# Replacements in an antibody Fv against a SnoaL-like protein

The target was a SnoaL-like domain-containing protein from Sorangium cellulosum, possibly a single domain of it. The site comprised an alanine-rich helix, the strand region preceding it and a second helix near the C-terminus.

Target sequence: MHKRSVDMVRKLGEAWNKHDLDTVYGLLHEDYREHWNGKLAKQGRDATRAADQAIYDAVPDYRREVDQLFGEGESAASLWRFLGTGPAGAFEVPLACFYKVRDGLIVECWIHADSGDLARALGTSTHEKAP

Starting Fv: VH: DVQLQESGPSLVKPSQTLSLTCSVTGDSITRGYWSWIRKFPGNRLEYMGFVYHDGSAYYNPSLKSRISITRDTSKNQYYLDLNSVTTEDTATYYCANSAHLYWGQGTLVTVSA VL: DIVLTQSPATLSVTPGNSVSLSCRASQSIVFFVHWYQQKSHESPRLLIKYLEFRDSGIPSRFSGSGSGTDFTLSINSVETEDFGMYFCQQIFSAPFTFGGGTKLEIK

The predicted pose of the binder on its target:
């Protein structure tokens, strides 16, 4: 039971690291909701897919490393580091995520991170085209 | 540098289909997503939709089934088709890349009899 | 759809003074906001990307700030070349909507 929720979060991280948004969004429930720092930010599974694609275009080596991952029942929690390299150098942004699973899919996620660090990672990396 | 350039007719009659081409140089449309945006008289901007690198598309619900965005990767071009136009579709049409960091210069399309 | 409400609709300023332009989102867009300047007969010019990062060649008198649902474009010591339309855009959730704009004009 809690192993299944952890397995789903692990699959999500693997898909993110392969830059495989089809698999990422395939792990999400159609009613998916996402909260950032206590505020609802995404409603519906597909609403932000293009924005996520733009991140990979700007930071081709963008990846997630898991530091902690555990689950109980239909819930899981992870401590991640978002990593990448831009023209101004490497970045590393820690974030905490909590997940709720329903019907074998991730239906809700709560993300806590320093928004300034995330914005800096994207803004200083800036450009979609690599040499 | 990425460069985008719109082309197509500047005048379209009501009830016809408005068809535009965006030619892209300096990047491949097989990466990211590629957008159409329009600006109406009176300075209102409307996001119309995009085509993904794999050819699938997203359309603003406000345009419903009137809009189609397609591509031709061999020409590095993508296209806007807007069906059943009215005078309310008179606008300057822009293409733009992922995250809209680069825009075309825009093309004014007037819809009138 | 995420609605962006820009205020004021028109802002009159004497060159040399500073101004702030507001953009408010109907739901959180975290930091996924761009700011554009548009002068007559030109395409939108990207000023600020991802909340606070000036695009290449943008003067340092332009800055962005805010978070969540409330965002501000600041122009310190407005110059005559700065008069025109300013738009915010959210790039967080499709459709990637724009605000209604603020016209900056000479007082």
């Amino acid at each position: 039971m809690h192993k299944r929720s952890v397995d789903m979060v692990r699959k999500l991280g693997e898909a993110w690291n392969k830059h495989d948004l089809d698999t990422v969004y395939g792990l999400l429930h159609e009613d998916y909701r996402e909260h950032w720092n206590g505020k609802l930010a995404k409603q519906g599974r597909d609403a932000t897919r293009a924005a996520d694609q733009a991140i990979y275009d700007a930071v081709p080596d963008y990846r997630r490393e898991v530091d902690q991952l555990f689950g109980e029942g239909e819930s899981a929690a992870s401590l991640w580091r978002f990593l990448g390299t831009g023209p101004a150098g490497a970045f590393e942004v820690p974030l905490a995520c909590f997940y709720k699973v329903r019907d074998g899919l991730i239906v809700e996620c709560w993300i806590h991170a320093d928004s300034g660090d995330l914005a800096r990672a994207l803004g200083t990396s800036t450009h979609e085209k690599a040499p | 540098d990425v460069q985008l350039q719109e082309s197509g007719p500047s005048l379209v009659k009501p009830s016809q289909t408005l068809s535009l081409t965006c030619s892209v140089t300096g990047d491949s449309i097989t990466r990211g997503y590629w957008s159409w945006i329009r600006k109406f008289p009176g300075n209102r901007l409307e996001y119309m939709g995009f085509v993904y690198h794999d050819g699938s598309a997203y359309y603003n619900p406000s345009l419903k089934s009137r809009i189609s965005i397609t591509r031709d990767t061999s020409k590095n071009q993508y296209y806007l088709d807007l069906n059943s136009v009215t005078t309310e579709d008179t606008a300057t049409y822009y293409c733009a890349n992922s995250a809209h960091l680069y825009w075309g210069q825009g093309t004014l399309v007037t819809v009138s009899a | 759809d995420i609605v962006l409400t820009q205020s004021p609709a028109t802002l009159s300023v004497t060159p040399g003074n500073s101004v702030s332009l507001s953009c408010r989102a109907s739901q959180s867009i975290v930091f996924f906001v761009h700011w554009y300047q548009q002068k007559s007969h030109e395409s939108p010019r990207l000023l600020i990307k991802y909340l606070e990062f000036r695009d290449s060649g943008i003067p340092s008198r332009f800055s962005g700030s805010g978070s969540g649902t409330d965002f501000t474009l600041s122009i310190n010591s407005v110059e005559t070349e700065d008069f025109g339309m300013y738009f915010c855009q959210q790039i967080f959730s499709a459709p990637f909507t724009f605000g209604g704009g603020t016209k900056l004009e000479i007082k």

Residues marked HC or LC belong to the binder's heavy or light chain, and unmarked residues to the target. Numbering runs sequentially along each chain and follows no antibody scheme. All structures and binding changes were computed, not measured in the lab.

In the starting model, HC Tyr33, HC Phe50, HC Tyr52 and LC Phe96 converged on Ala50 in the alanine-rich helix. LC Val30 and LC Phe92 met Trp36 and Ala41 in the strand region, while LC Phe31, LC Tyr50 and LC Phe53 covered the second helix between Ser115 and Gly123. This design served as the first lead.

## HC p.Gly26Glu/LC p.Phe96Asp

When HC p.Gly26Glu/LC p.Phe96Asp was introduced into the current lead, predicted binding was weakened. HC Gly26 had made no lasting contact, whereas LC Phe96, in CDR-L3, had rested on Ala50. The mutant could not be placed reliably on the target. Putting a carboxylate against an alanine methyl group was a plausible cause, but the two replacements were not separated, and neither was kept.

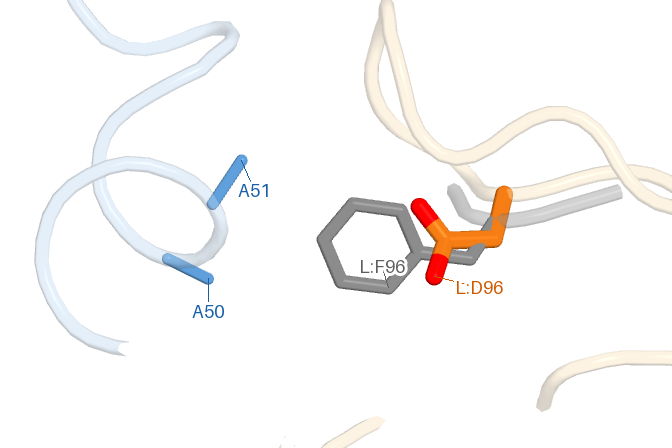
LC p.Phe96Asp is laid onto the starting pose, with the old side chain gray, the new one orange and target residues Ala50 and Ala51 blue. Dashes in these pictures mark polar contacts in a single prediction; some don't hold up in repeat predictions, and the text doesn't count them.

## LC p.Ala94Asp

LC p.Ala94Asp yielded a binder predicted to grip the target far more firmly than the current lead. The alanine, in CDR-L3, had offered only a main-chain hydrogen bond to Ala47. The aspartate kept that bond, nestled against Ala47 and Ala50, and added hydrogen bonds to the backbone of Arg49, Ala50 and Ala51. Amide groups near the start of a helix often lack partners, so I read this as a short carboxylate capping the helix.

The pose shifted too: HC Tyr33 took over from HC His53 at Gln53, and LC Phe32 reached Trp36. This mutant became the current lead.

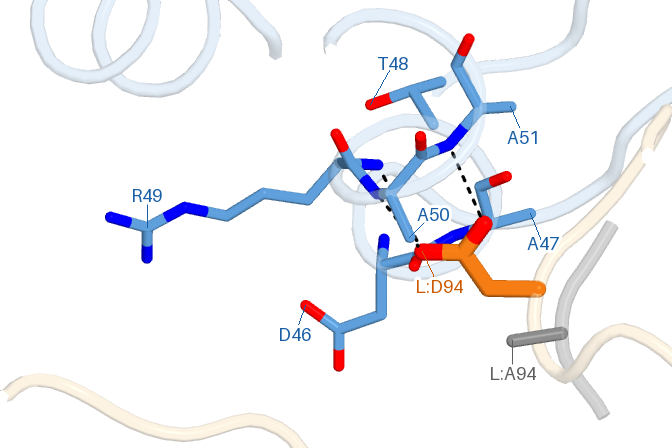
LC p.Ala94Asp is shown with target residues Asp46 through Ala51.

## HC p.Ala99Gly/LC p.Phe96Trp

With HC p.Ala99Gly/LC p.Phe96Trp, predicted affinity improved over the current lead. HC position 99, in CDR-H3, had no persistent target contact as either residue. LC Phe96 had covered Ala50 and Ala51, and the larger indole extended that coverage to Ala54, a turn further along the helix.

The binder settled differently, with HC Tyr33 moving from Gln53 to Ala54, the backbone of HC Gly32 bonding to Asp57, and HC Tyr52 bonding to the backbone of Gln53. A broad ring would suit this flat, methyl-lined face, though the glycine may have helped by freeing its loop. Both replacements were carried forward.

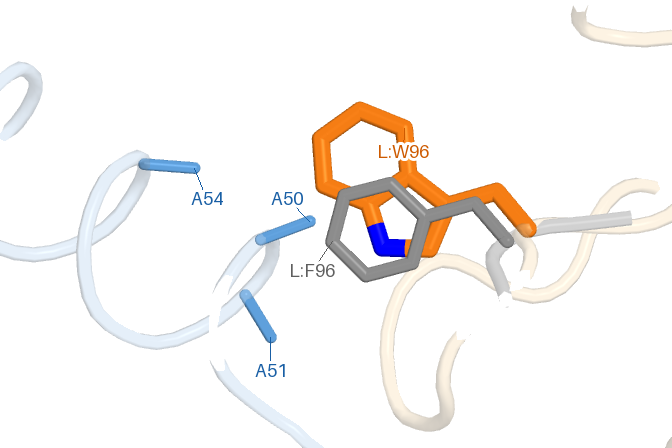
LC p.Phe96Trp is shown with target residues Ala50, Ala51 and Ala54.

## LC p.Phe31Tyr

LC p.Phe31Tyr left the modelled hold on the target far looser than that of the current lead. The phenylalanine, in CDR-L1, had sat among Ser115, Leu118, Ala119 and Leu122, and with tyrosine no dependable complex emerged. The only addition was a hydroxyl, which suggested that this largely nonpolar patch had no room or no hydrogen-bonding partner for it. The phenylalanine stayed.

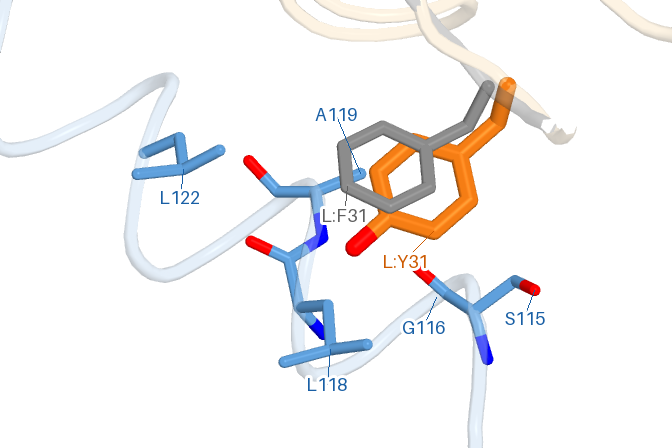
LC p.Phe31Tyr is laid onto the lead's pose beside target residues Ser115, Leu118, Ala119 and Leu122.

## LC p.Glu52Asp

Owing to LC p.Glu52Asp, the predicted interaction was severely undermined. The glutamate, in CDR-L2, had only grazed Gly116 and Arg120, yet shortening it left the binding mode uncertain. It may have needed its full length to bring its charge near Arg120, but such light contacts did not explain so large a loss. The replacement was dropped.

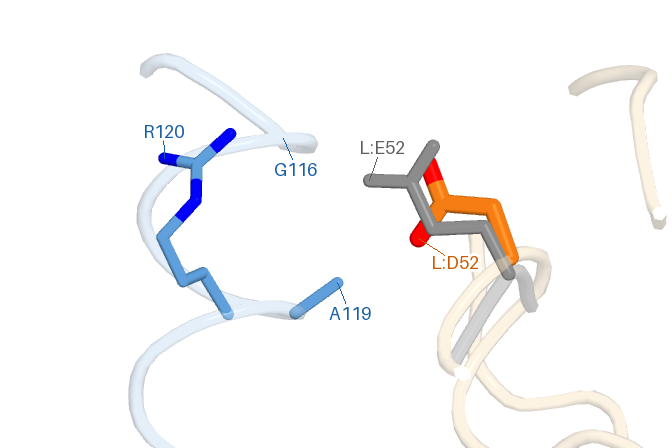
LC p.Glu52Asp is superimposed on the lead's pose near target residues Gly116, Ala119 and Arg120.

## HC p.Tyr33Trp

For HC p.Tyr33Trp, computed affinity was sharply lowered relative to the current lead. The tyrosine, in CDR-H1, had lain against Ala54 and Asp57, and the tryptophan mutant found no convincing position on the target. Presumably the wider ring did not fit this spot on the helix, or the phenolic hydroxyl was missed. The tyrosine was retained.

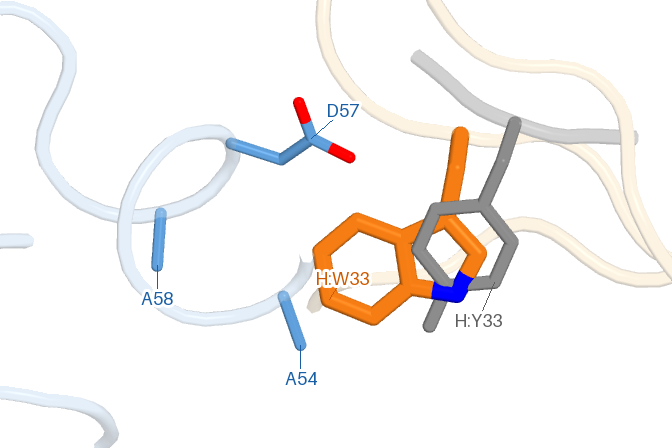
HC p.Tyr33Trp is shown with target residues Ala54, Asp57 and Ala58.

## LC p.Ser93Glu

When LC p.Ser93Glu was introduced into the current lead, predicted binding was greatly weakened. The serine had just brushed Ala47 and Thr48, and with glutamate the docking became unreliable. A long acidic side chain directly beside LC Asp94 might have crowded the start of the helix or repelled its neighbor. The lead was unchanged.

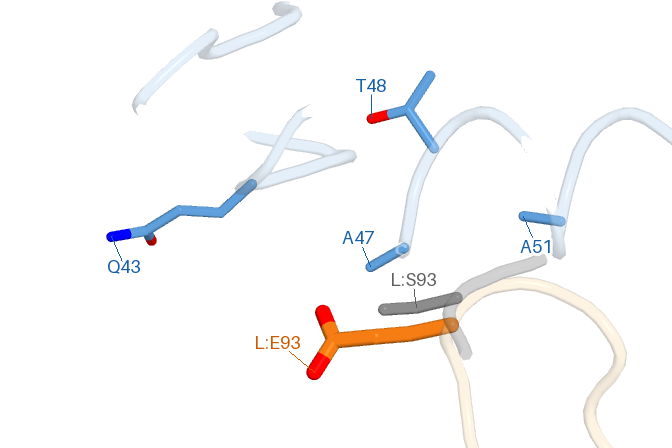
LC p.Ser93Glu is shown with target residues Gln43, Ala47, Thr48 and Ala51.

## HC p.Tyr58Phe

HC p.Tyr58Phe yielded a binder expected to grip the target about as firmly as the current lead. Both rings, in CDR-H2, leaned on Ala50, so the hydroxyl appeared dispensable. The hydrogen bond from HC Tyr52 to the backbone of Gln53 disappeared without evident cost. With no clear gain, the replacement was not adopted.

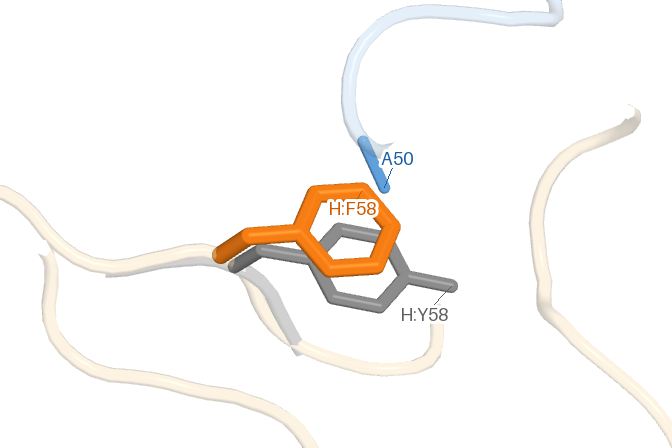
HC p.Tyr58Phe is shown with target residue Ala50.

## LC p.Lys49Ser/LC p.Ser93Glu

With LC p.Lys49Ser/LC p.Ser93Glu, predicted affinity was much diminished versus the current lead. LC Lys49, a framework residue, had touched Gly123 and hydrogen-bonded to its backbone, while LC Ser93 had skirted Ala47 and Thr48. The mutant had no well-defined placement. Because the glutamate alone had already produced that result, little could be inferred about the lysine. Both replacements were discarded.

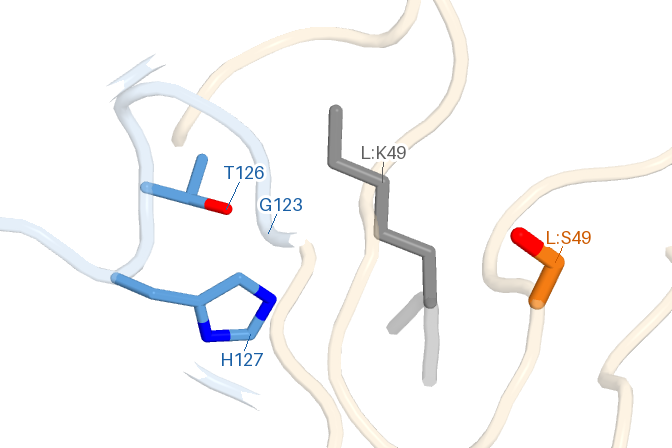
LC p.Lys49Ser is shown with target residues Gly123, Thr126 and His127.

## HC p.Tyr58Leu

HC p.Tyr58Leu left the modelled hold on the target tighter than that of the current lead. The tyrosine had contacted only Ala50, whereas leucine engaged Arg49 as well. Since phenylalanine had made little difference, the gain probably came from shape rather than loss of the hydroxyl, with a branched side chain fitting against the helix better than a flat ring.

Elsewhere, LC Phe53 picked up Thr124, while HC Phe50 lost Gln53, LC Trp96 lost Ala51, and LC Lys49 gave up its hydrogen bond to Gly123. This mutant became the current lead.

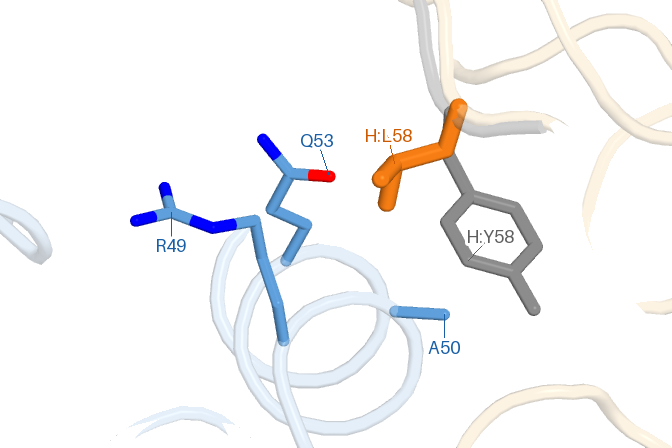
HC p.Tyr58Leu is shown with target residues Arg49, Ala50 and Gln53.

## HC p.Asp27Gln/LC p.Trp96Phe

Owing to HC p.Asp27Gln/LC p.Trp96Phe, the predicted interaction was badly undermined. HC Asp27, in CDR-H1, had lain against Lys129, a contact the neutral glutamine did not sustain. The restored LC Phe96 covered Ala50 and Ala51 but no longer reached Ala54.

The pose shifted, returning HC Tyr33 from Ala54 to Gln53 and breaking the bonds from HC Gly32 to Asp57 and from HC Tyr52 to Gln53. This reversed changes seen when the tryptophan arrived, consistent with the indole supporting that arrangement. Losing an acid beside a lysine could also have contributed, and neither replacement was kept.

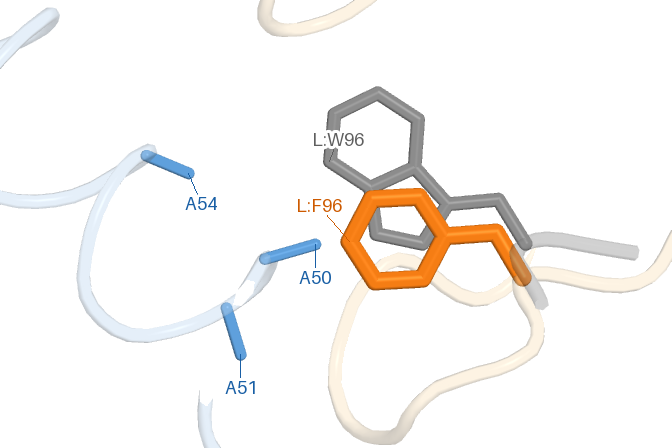
LC p.Trp96Phe is shown with target residues Ala50, Ala51 and Ala54.

## LC p.Tyr50Ser

For LC p.Tyr50Ser, computed affinity was steeply lowered relative to the current lead. The tyrosine, in CDR-L2, had spread over Leu122 and Gly123, and the serine mutant could not be docked with any certainty. Glycine leaves the helix backbone open to a flat ring, and serine was probably too small to cover either it or the leucine. The tyrosine stayed.

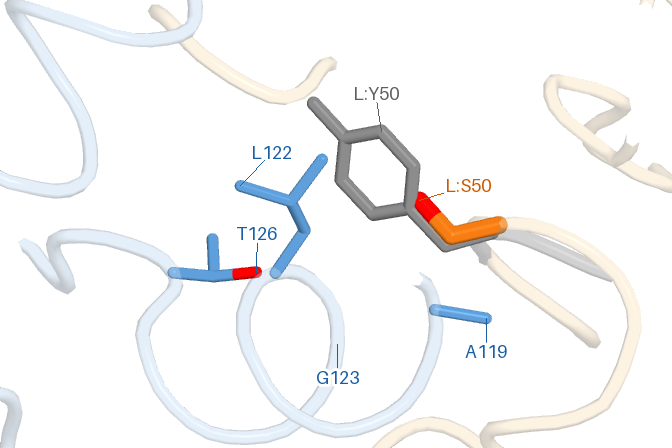
LC p.Tyr50Ser is overlaid on the lead's pose beside target residues Ala119, Leu122, Gly123 and Thr126.

## HC p.Gly32Asn/HC p.Trp34Lys

When HC p.Gly32Asn/HC p.Trp34Lys was introduced into the current lead, predicted binding was greatly weakened. The backbone of HC Gly32 had bonded to Asp57, which the asparagine merely grazed. Neither residue at HC position 34 held a target contact, but a tryptophan there usually points into the antibody core, where lysine could unsettle CDR-H1.

In the shifted pose, HC Tyr33 lost Ala54, HC Leu58 lost Arg49, and HC Tyr52 lost its bond to Gln53, although LC Phe92 reached Trp36. Either replacement could have been responsible, and both were dropped.

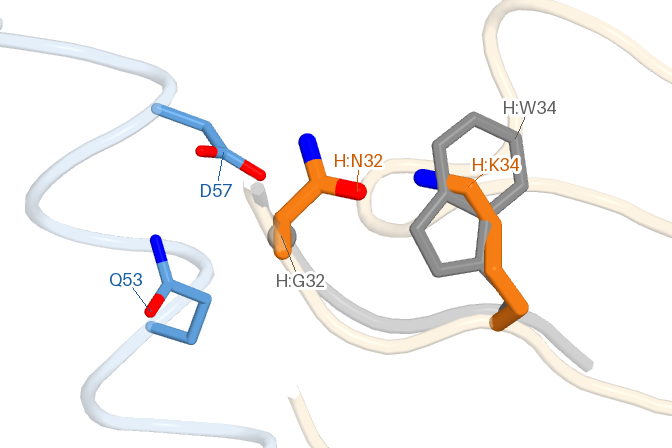
HC p.Gly32Asn/HC p.Trp34Lys is shown near target residues Gln53 and Asp57, with the old binder laid onto the new pose.

## HC p.Leu101Arg

HC p.Leu101Arg yielded a binder predicted to grip the target about as firmly as the current lead. The leucine, in CDR-H3, had scarcely reached Glu128, while arginine lay against it and formed a salt bridge. HC Ser98 also gained His127, and LC Asp94 drew up against Arg49. An ion pair on the target's probably mobile tail may have barely repaid its cost in desolvation and lost freedom. The lead stood.

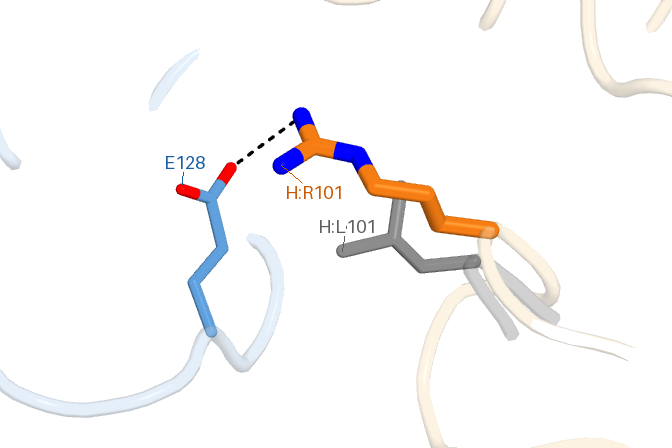
HC p.Leu101Arg is shown with target residue Glu128.

## LC p.Ile29Val/LC p.Phe92Val

With LC p.Ile29Val/LC p.Phe92Val, predicted affinity fell far below that of the current lead. LC Ile29 had no regular target contact, but LC Phe92 had spanned Ala41 in the strand and Thr48 in the helix. No trustworthy complex emerged for the mutant. Valine was probably too short to bridge that gap, though trimming the isoleucine might also have disturbed CDR-L1. Neither replacement was kept.

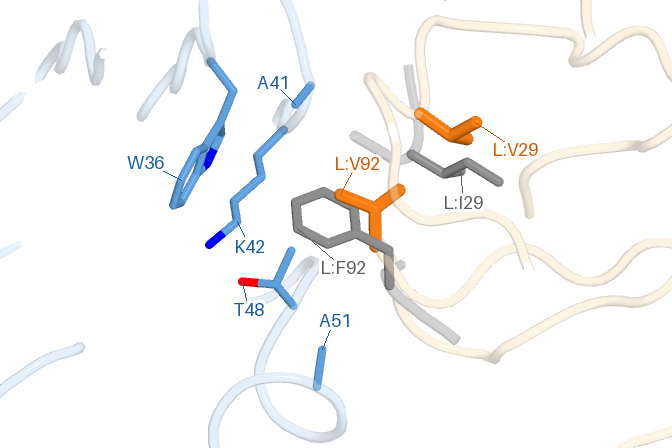
LC p.Ile29Val/LC p.Phe92Val is shown with target residues Trp36, Ala41, Lys42, Thr48 and Ala51.

## The resulting design

The best design overall carried HC p.Tyr58Leu/HC p.Ala99Gly/LC p.Ala94Asp/LC p.Phe96Trp. It was predicted to bind far better than the starting Fv, with a confidently modelled interface.

Final Fv: VH: DVQLQESGPSLVKPSQTLSLTCSVTGDSITRGYWSWIRKFPGNRLEYMGFVYHDGSALYNPSLKSRISITRDTSKNQYYLDLNSVTTEDTATYYCANSGHLYWGQGTLVTVSA VL: DIVLTQSPATLSVTPGNSVSLSCRASQSIVFFVHWYQQKSHESPRLLIKYLEFRDSGIPSRFSGSGSGTDFTLSINSVETEDFGMYFCQQIFSDPWTFGGGTKLEIK

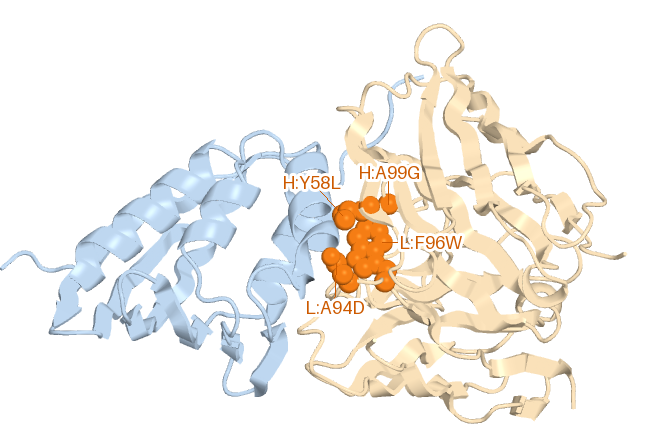
The whole final complex is shown with the target pale blue, the binder pale orange and the side chains that differ from the start as orange spheres.

## What this target wanted from a binder

The predictions favored close complementarity along the alanine-rich helix. At its start, the best-supported choice was a short acid at LC position 94, bonding to the backbone of Arg49 and Ala50. Beside it they preferred branched HC Leu58 over an aromatic ring at those same residues. Further along, they favored a broad LC Trp96 across Ala50 and Ala54, though it was never tested alone, and HC Tyr33 against Ala54 and Asp57. HC Gly32 and HC Ser98 supplied hydrogen bonds to Asp57.

On the second helix, the models favored retaining aromatic cover, with hydroxyl-free LC Phe31 against Leu118, Ala119 and Leu122, and LC Tyr50 over Leu122 and Gly123. LC Phe53 extended that cover, and LC Phe92 linked the strand to the first helix, though neither was varied alone.

The predictions argued against enlarging LC Phe31 or HC Tyr33, shrinking LC Tyr50, shortening LC Glu52 and placing glutamate at LC position 93. A salt bridge to Glu128 brought no clear predicted benefit, whereas the modelled gains came with backbone hydrogen bonds and nonpolar fit on the alanine-rich helix.